A minibinder against a CheX-like protein from Angustibacter

The surface covered by the binder was mostly helical, with nonpolar side chains flanked by acidic ones. It belonged to a chemotaxis phosphatase CheX-like domain-containing protein from Angustibacter, possibly a single domain of it. Nothing here was measured: every structure and effect is a prediction.

Target: MSTAEGVLVSSDELWSIVGEVWESILDHSAMRVDHAFNLDEAMTSAVTISGDWNGVVTFTCPRTAGVAIARAMLALGPEDDVSDEDVVDALGEIANVVGGQVKALCAGDNHLGLPLVSHGMVLPHAQPCCRIGVEWARHVARVAVWRSTASAVDSVDGGAR

Starting binder: MTMAEDIFLQFRLWLARLVRRRGDENVRRVLRDRLKRAKFNPEIGRALREAAEEGGPPNIDVERVIEIIEREL

In silico complex, binder last:
């Protein structure tokens, strides 16, 4: 039943998760984006899924989009300052919630790590399972699921011998 | 529990923990507003609304909110 290969999360499933996050947390509908777009001055929040399925969920957006997300989540007015801490907390929560829903789709016993937020575009050293673009209120972001390949080496050794 | 319910509870938990950590009046106001919109499970929704109204505004029984949500998650 539970497999190390696991069922890969599809782009449609990831979109369903993201759409619900936007509706429930941001009180905003979002559009799925299939075309290329720039993520200048990006920030990335990420959570690791570990257990019977291993991988990373990343949410990447320009800092201006991160500020907008934090403002919405904390109901800050247009003249209120949005601190770096507010942005880090908000983006971490987005990754935590998206990651939790991705984990729920993974077979077996899996654990979600704490979110890590950093500047820049972070590309895990892994193969992407799926990736979608999200657009809302003239902001864009990218959400991706990456599958770790570490256990593949162990599997080959066991099978070869 | 549905995906929408899980996401709803996770976000309120995040807000409650933020109130506990920061004591921020704005975050407390946001949490109260979000707790009053809990209509997916009548029993849990009522408990959360009661915690939001505890002792009159601006008070919220944050520890009770966290306890209720953590039990469901």

The binder's first helix laid Met3, Ile7, Phe11 and Trp14 along the target and presented Arg21 and Arg22 to an acidic cluster, target Glu85, Asp86 and Asp89. From its second helix, Arg34 and Arg37 reached target Asp27. Each mutant was compared with its parent, the best design up to that point.

1. The D6S+I7V mutant was predicted to bind about as tightly as the parent. In the first helix, Ser6 kept the hydrogen bond that Asp6 had made to target Gln101. Val7, a carbon shorter than isoleucine, lost target Val21 but still touched Glu20, Ile25, Val97 and Gln101, apparently enough to fill the site. The swaps were not kept.

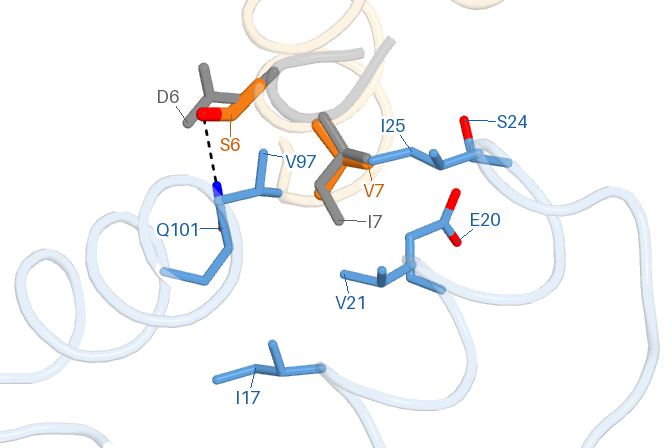
D6S and I7V near target Val21, Ile25, Val97 and Gln101, with old side chains gray, new ones orange and target residues blue. These views use one predicted model apiece and draw its polar contacts as dashes; the discussion ignores those that don't recur across predictions.

2. I7A+R22K was computed to be strongly unfavorable, and no reliable bound arrangement emerged. Binder Ile7 had filled a largely nonpolar site, while Arg22 had paired with target Glu85, Asp86 and Asp89. Alanine offers little to pack, and lysine bridges several carboxylates less readily than arginine, so either swap could have contributed.

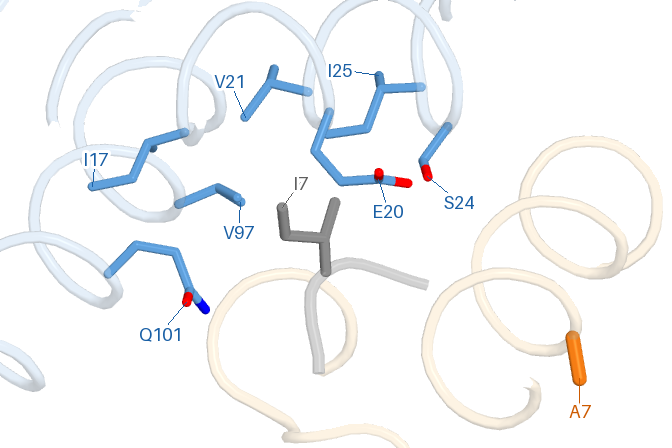
I7A, overlaid on the parent's pose, near target Val21, Ile25 and Val97.

3. D6Q+R12H left the binder no more or less sticky in the model. Gln6 preserved the hydrogen bond to target Gln101, suggesting that this position needed no charge. His12 gave up a marginal touch on target Ser24. Elsewhere, binder Gln10 gained contact with target Val97, while both salt bridges to target Asp27 lapsed. The parent stayed.

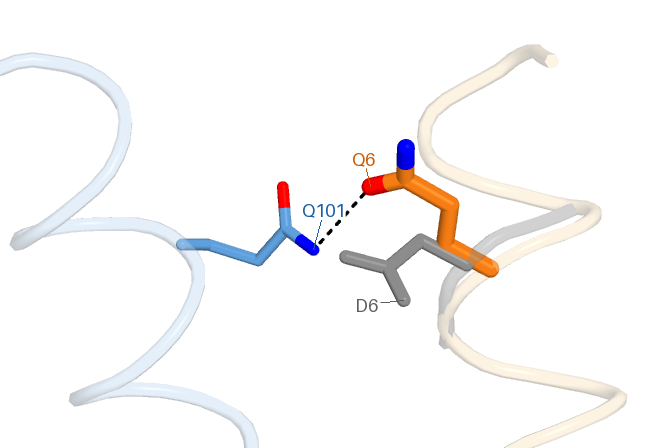
D6Q beside target Gln101.

4. For D6S+A38Y, the prediction was better binding, and this mutant became the parent. Ser6 again bonded to target Gln101, and loop position 38 made no lasting target contact as either alanine or tyrosine. The contacts did not explain the gain. Removing a negative charge near an acidic target might help, but D6S had brought no improvement alongside I7V.

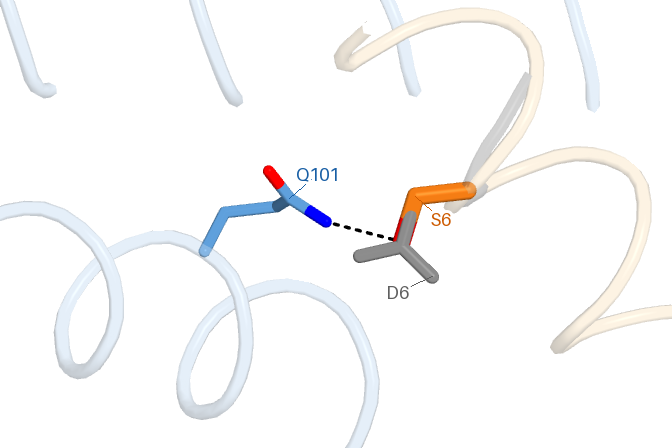
D6S beside target Gln101.

5. The W14F+V19I mutant was expected to be a worse binder than the parent. Binder Trp14 had spanned target Met73, Leu74, Asp89, Ala90 and Glu93, whereas the smaller phenylalanine reached only the two acids. Position 19 stayed off the interface, so lost nonpolar packing at 14 was the likelier cause.

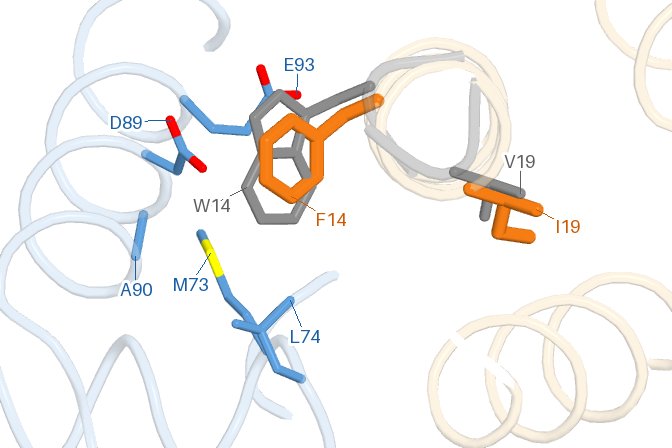
W14F and V19I, with target Met73, Leu74, Asp89, Ala90 and Glu93.

6. Against the parent, F11W+R34A was predicted to bind more weakly. Trp11 covered target Ile25 and Met73 as phenylalanine had. Ala34, however, surrendered arginine's hydrogen bonds to the backbone of target Ser24 and Ile25 and its salt bridge to Asp27, and binder Arg37 also let go of Asp27. These losses may have outweighed a new bond from binder Gln10 to target Gln101.

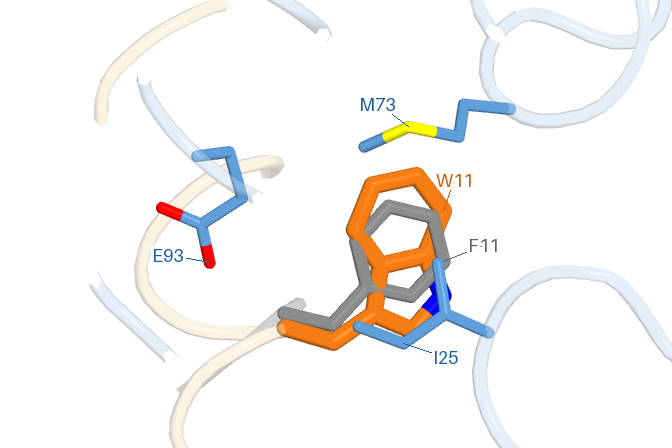
F11W near target Ile25, Met73 and Glu93.

7. A4L+Q10R had no appreciable computed effect and was not kept. Leu4 rested against target Glu20, which alanine had only grazed, and Arg10 lay on target Val97 as glutamine had, without gaining a salt bridge. Binder Arg21 lost its pairing with target Glu85. The longer side chains seemed to be accommodated without reward.

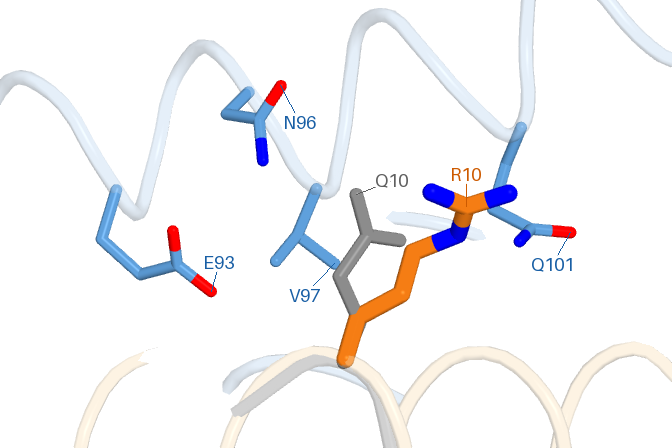
Q10R near target Glu93, Asn96, Val97 and Gln101.

8. A4S+N26Q+A52L made the binder far less sticky in the model, leaving its placement uncertain. Binder Ala4 had brushed target Glu20, and Asn26 had bonded to the backbone of target Leu74, a geometry that the longer glutamine might miss. Position 52, in the third helix, had no steady target contact, but leucine there could have disturbed the fold. The causes could not be separated.

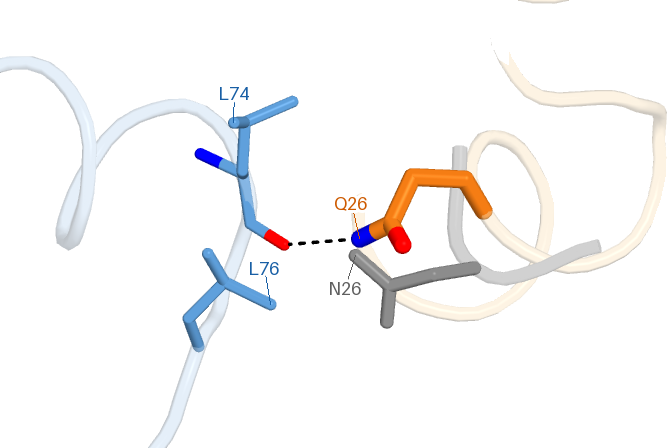
N26Q near target Leu74 and Leu76.

9. For Q10F+R37Q, the forecast was much worse binding, with no dependable model of the complex. Binder Gln10 had rested on target Val97, and Arg37 had paired with target Asp27. Glutamine cannot form that salt bridge, although the bridge had lapsed harmlessly in mutant 3. A rigid ring at position 10 may also have fitted poorly.

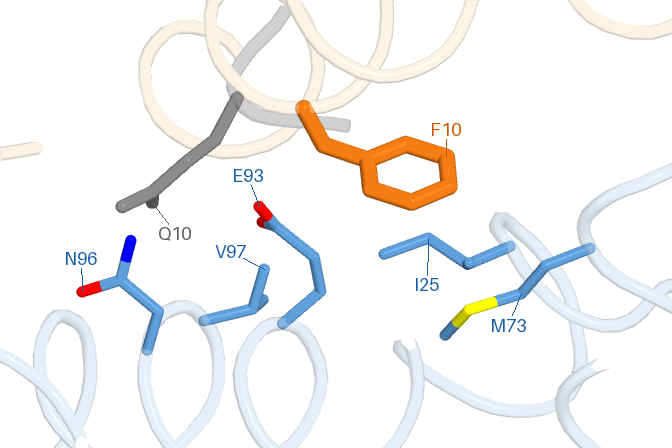
Q10F near target Glu93, Asn96 and Val97.

10. The R12P+R34K mutant was expected to be as good a binder as the parent, which was retained. Lys34 kept the salt bridge to target Asp27 and the backbone bond to Ser24, losing that to Ile25, so another cation seemed adequate. Pro12 shed a faint contact with Ser24. Proline usually strains a helix, and the contacts did not show why it was tolerated.

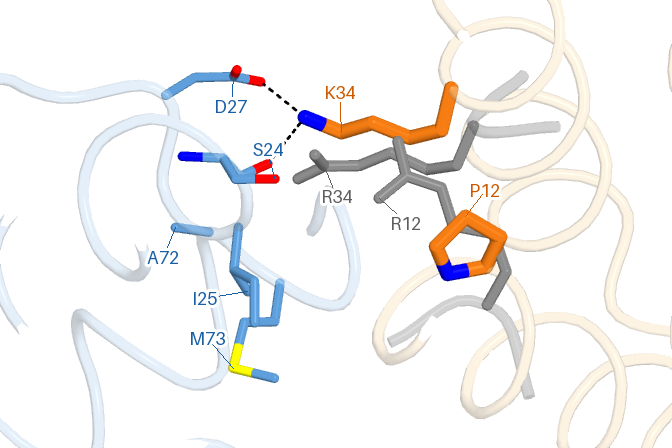
R34K and R12P, with target Ser24, Ile25 and Asp27.

11. F8Q+F11W+R34V was predicted to match the parent in binding and was not adopted. Val34 lost all of arginine's contacts, and binder Arg37 again released target Asp27. However, Gln8 bonded to the backbone of target Ser24, which phenylalanine had only skimmed, and Trp11 added a bond to the backbone of target Met73. Both bonds were absent from mutant 6 and may have compensated here.

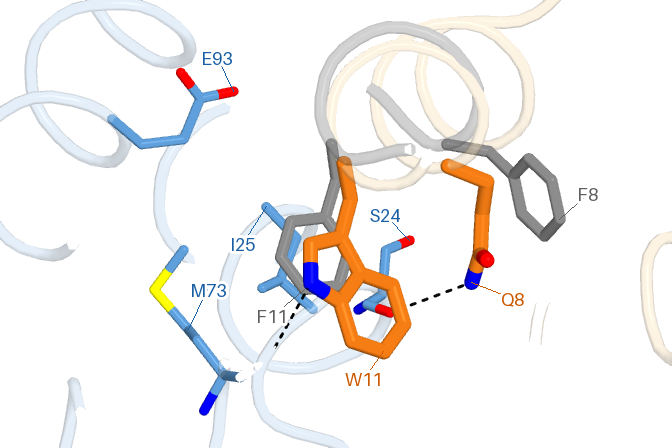
F11W and F8Q near target Ser24, Ile25 and Met73.

12. R12K+L15W was computed to be unfavorable. Lys12 made no steady contact. Trp15 went well beyond leucine's light touch, packing against target Met73, Leu74 and Ala75 and bonding to the Met73 backbone. Yet binder Asn26 lost target Leu74, and Arg34 lost target Ile25 and Asp27. The large ring may have won its contacts by displacing the second helix.

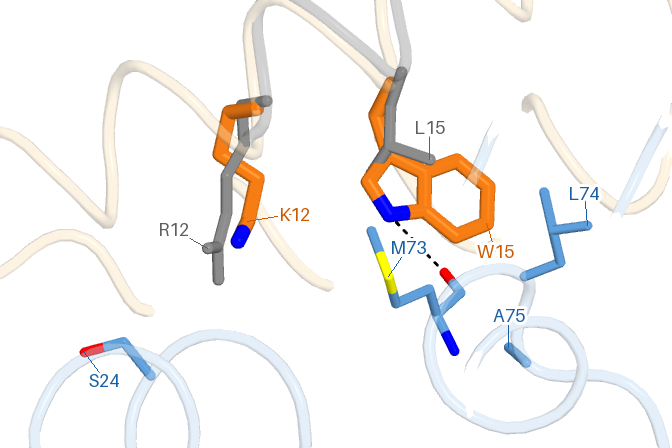
L15W and R12K, with target Ser24, Met73, Leu74 and Ala75.

13. I7A+R12T+R22K rendered the binder less sticky in the model. Ala7 only grazed the site that isoleucine had filled, Thr12 lost its light touch on target Ser24, and Lys22 held only Asp86 of the acidic cluster. Binder Arg34 also lost target Ile25 and Asp27. These thinned contacts suggested what might have undone mutant 2, which shared two swaps but had a different parent.

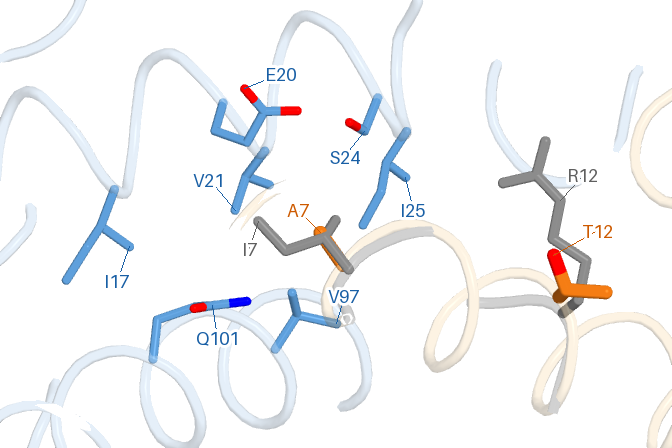
I7A and R12T, with target Val21, Ser24, Ile25 and Val97.

14. For M3R+F11P+N26W, the prediction was far weaker binding, with no trustworthy docked position. Arg3 put a charge where methionine had packed against target Ile17, Glu20 and Gln101. Pro11 removed the ring covering target Ile25 and Met73 and could have kinked the helix. Trp26 replaced a small hydrogen-bonding side chain with a bulky one. Any of these might have been responsible.

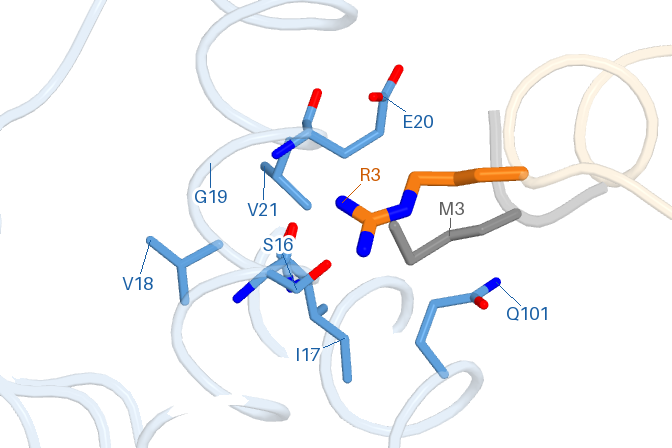
M3R, overlaid on the parent's pose, near target Ile17, Glu20 and Gln101.

15. The R22K+R34W mutant was expected to bind less well than the parent. Lys22 again paired with target Asp86 alone, giving up Glu85 and Asp89. Trp34 merely brushed target Ser24, Ile25 and Asp27, where arginine had made polar bonds. Both swaps thinned the charge pairing, and the cost could not be apportioned.

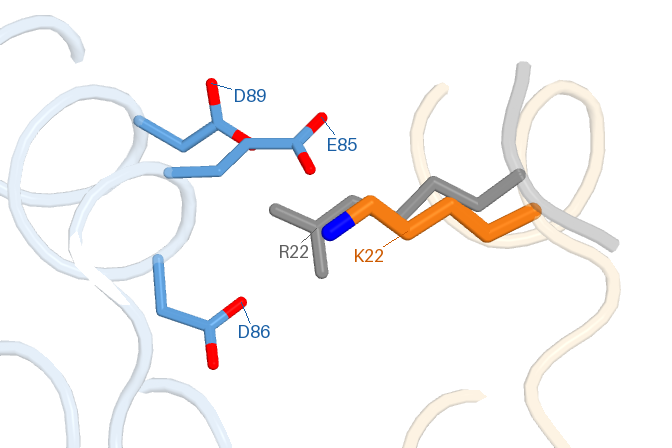
R22K near target Glu85, Asp86 and Asp89.

16. Relative to the parent, M3W+N26R+V30M was predicted to bind much more weakly. Trp3 exchanged target Ile17 for the polar Ser16. Arg26 traded the backbone bond to target Leu74 for a salt bridge with Asp80, and Met30 packed more fully than valine against target Leu74 and Ala75. Binder Arg21 lost target Glu85. The new contacts apparently could not replace the old, though the size of the drop was unexplained.

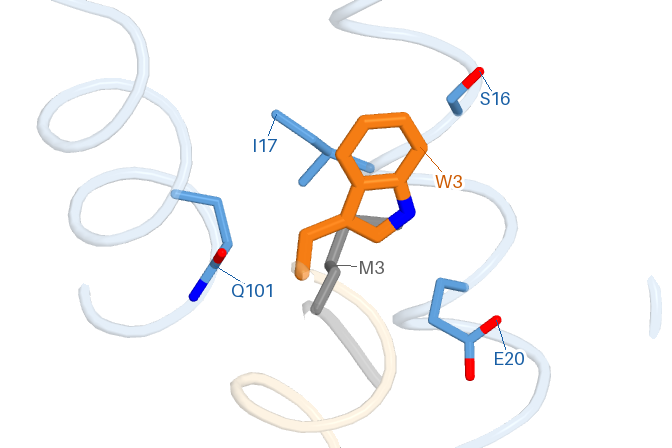
M3W near target Ser16, Ile17, Glu20 and Gln101.

17. A4S+I7V+F8K was computed to be favorable, and this mutant became the parent. Ser4 hydrogen-bonded to target Glu20, which alanine had only grazed. Val7 kept all of isoleucine's partners, and Lys8 settled against target Ser24 more fully than phenylalanine had. Polar side chains plausibly suited this polar rim, and lysine's charge the acidic target, but no swap was tested alone.

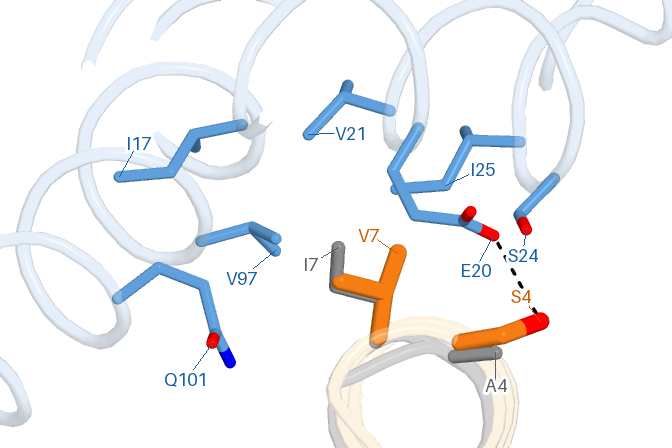
I7V and A4S near target Glu20, Val21, Ile25 and Val97.

18. V7S+W14M+R37D left the binder far less sticky in the model, without a credible bound position. Ser7 brought a hydroxyl to the site lined by target Val21, Ile25 and Val97. Met14 removed the broad ring spanning target Met73, Leu74 and Ala90, and Asp37 put a like charge where arginine had paired with target Asp27. Each was a plausible liability.

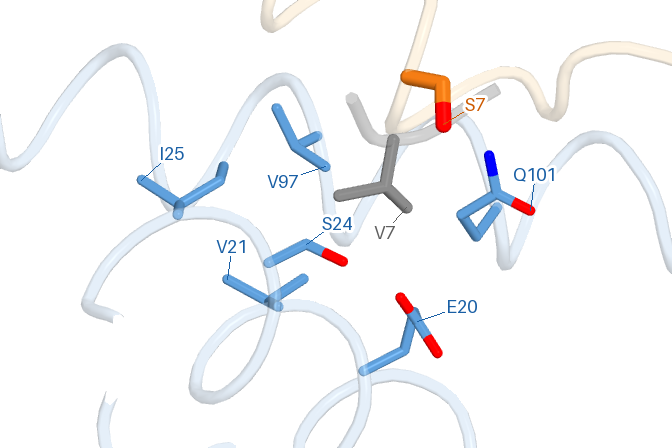
V7S, overlaid on the parent's pose, near target Val21, Ile25 and Val97.

The best design was mutant 17, carrying A4S+D6S+I7V+F8K+A38Y. It had a confidently modelled interface and was predicted to bind better than the starting binder.

Final binder: MTMSESVKLQFRLWLARLVRRRGDENVRRVLRDRLKRYKFNPEIGRALREAAEEGGPPNIDVERVIEIIEREL

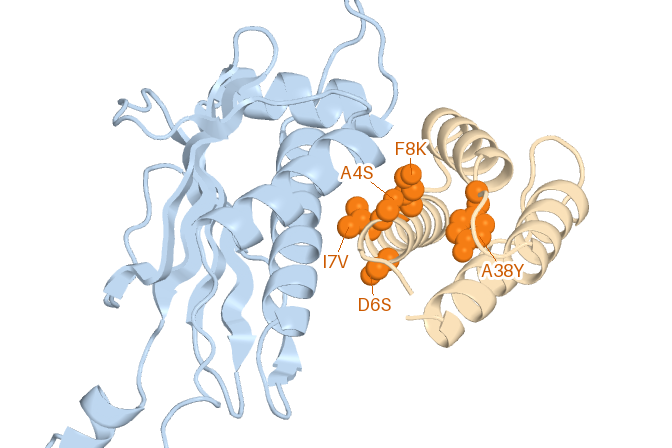
The final complex, with the target pale blue, the binder pale orange and side chains that differ from the start as orange spheres.

The predictions favored a nonpolar stripe along the binder's first helix: methionine at 3 against target Ile17, valine or isoleucine at 7 against Val21, Ile25 and Val97, an aromatic ring at 11 over Ile25 and Met73, and tryptophan at 14 reaching Met73, Leu74 and Ala90. Beside it, they favored polar residues at binder positions 4, 6 and 8, facing target Glu20, Gln101 and Ser24. They also favored arginines at 21 and 22 for the acidic cluster, asparagine at 26 for the target's Leu74 backbone, and cations at 34 and 37 for Asp27, although loss of the charge at 34 could apparently be offset.

Mutants with alanine or serine at 7, a smaller residue at 14, lysine at 22, tryptophan at 15 or any tested replacement at 3, 26 or 37 were all predicted to bind worse. Because swaps always came in groups, these are changes to be wary of, and none was shown to be harmful alone.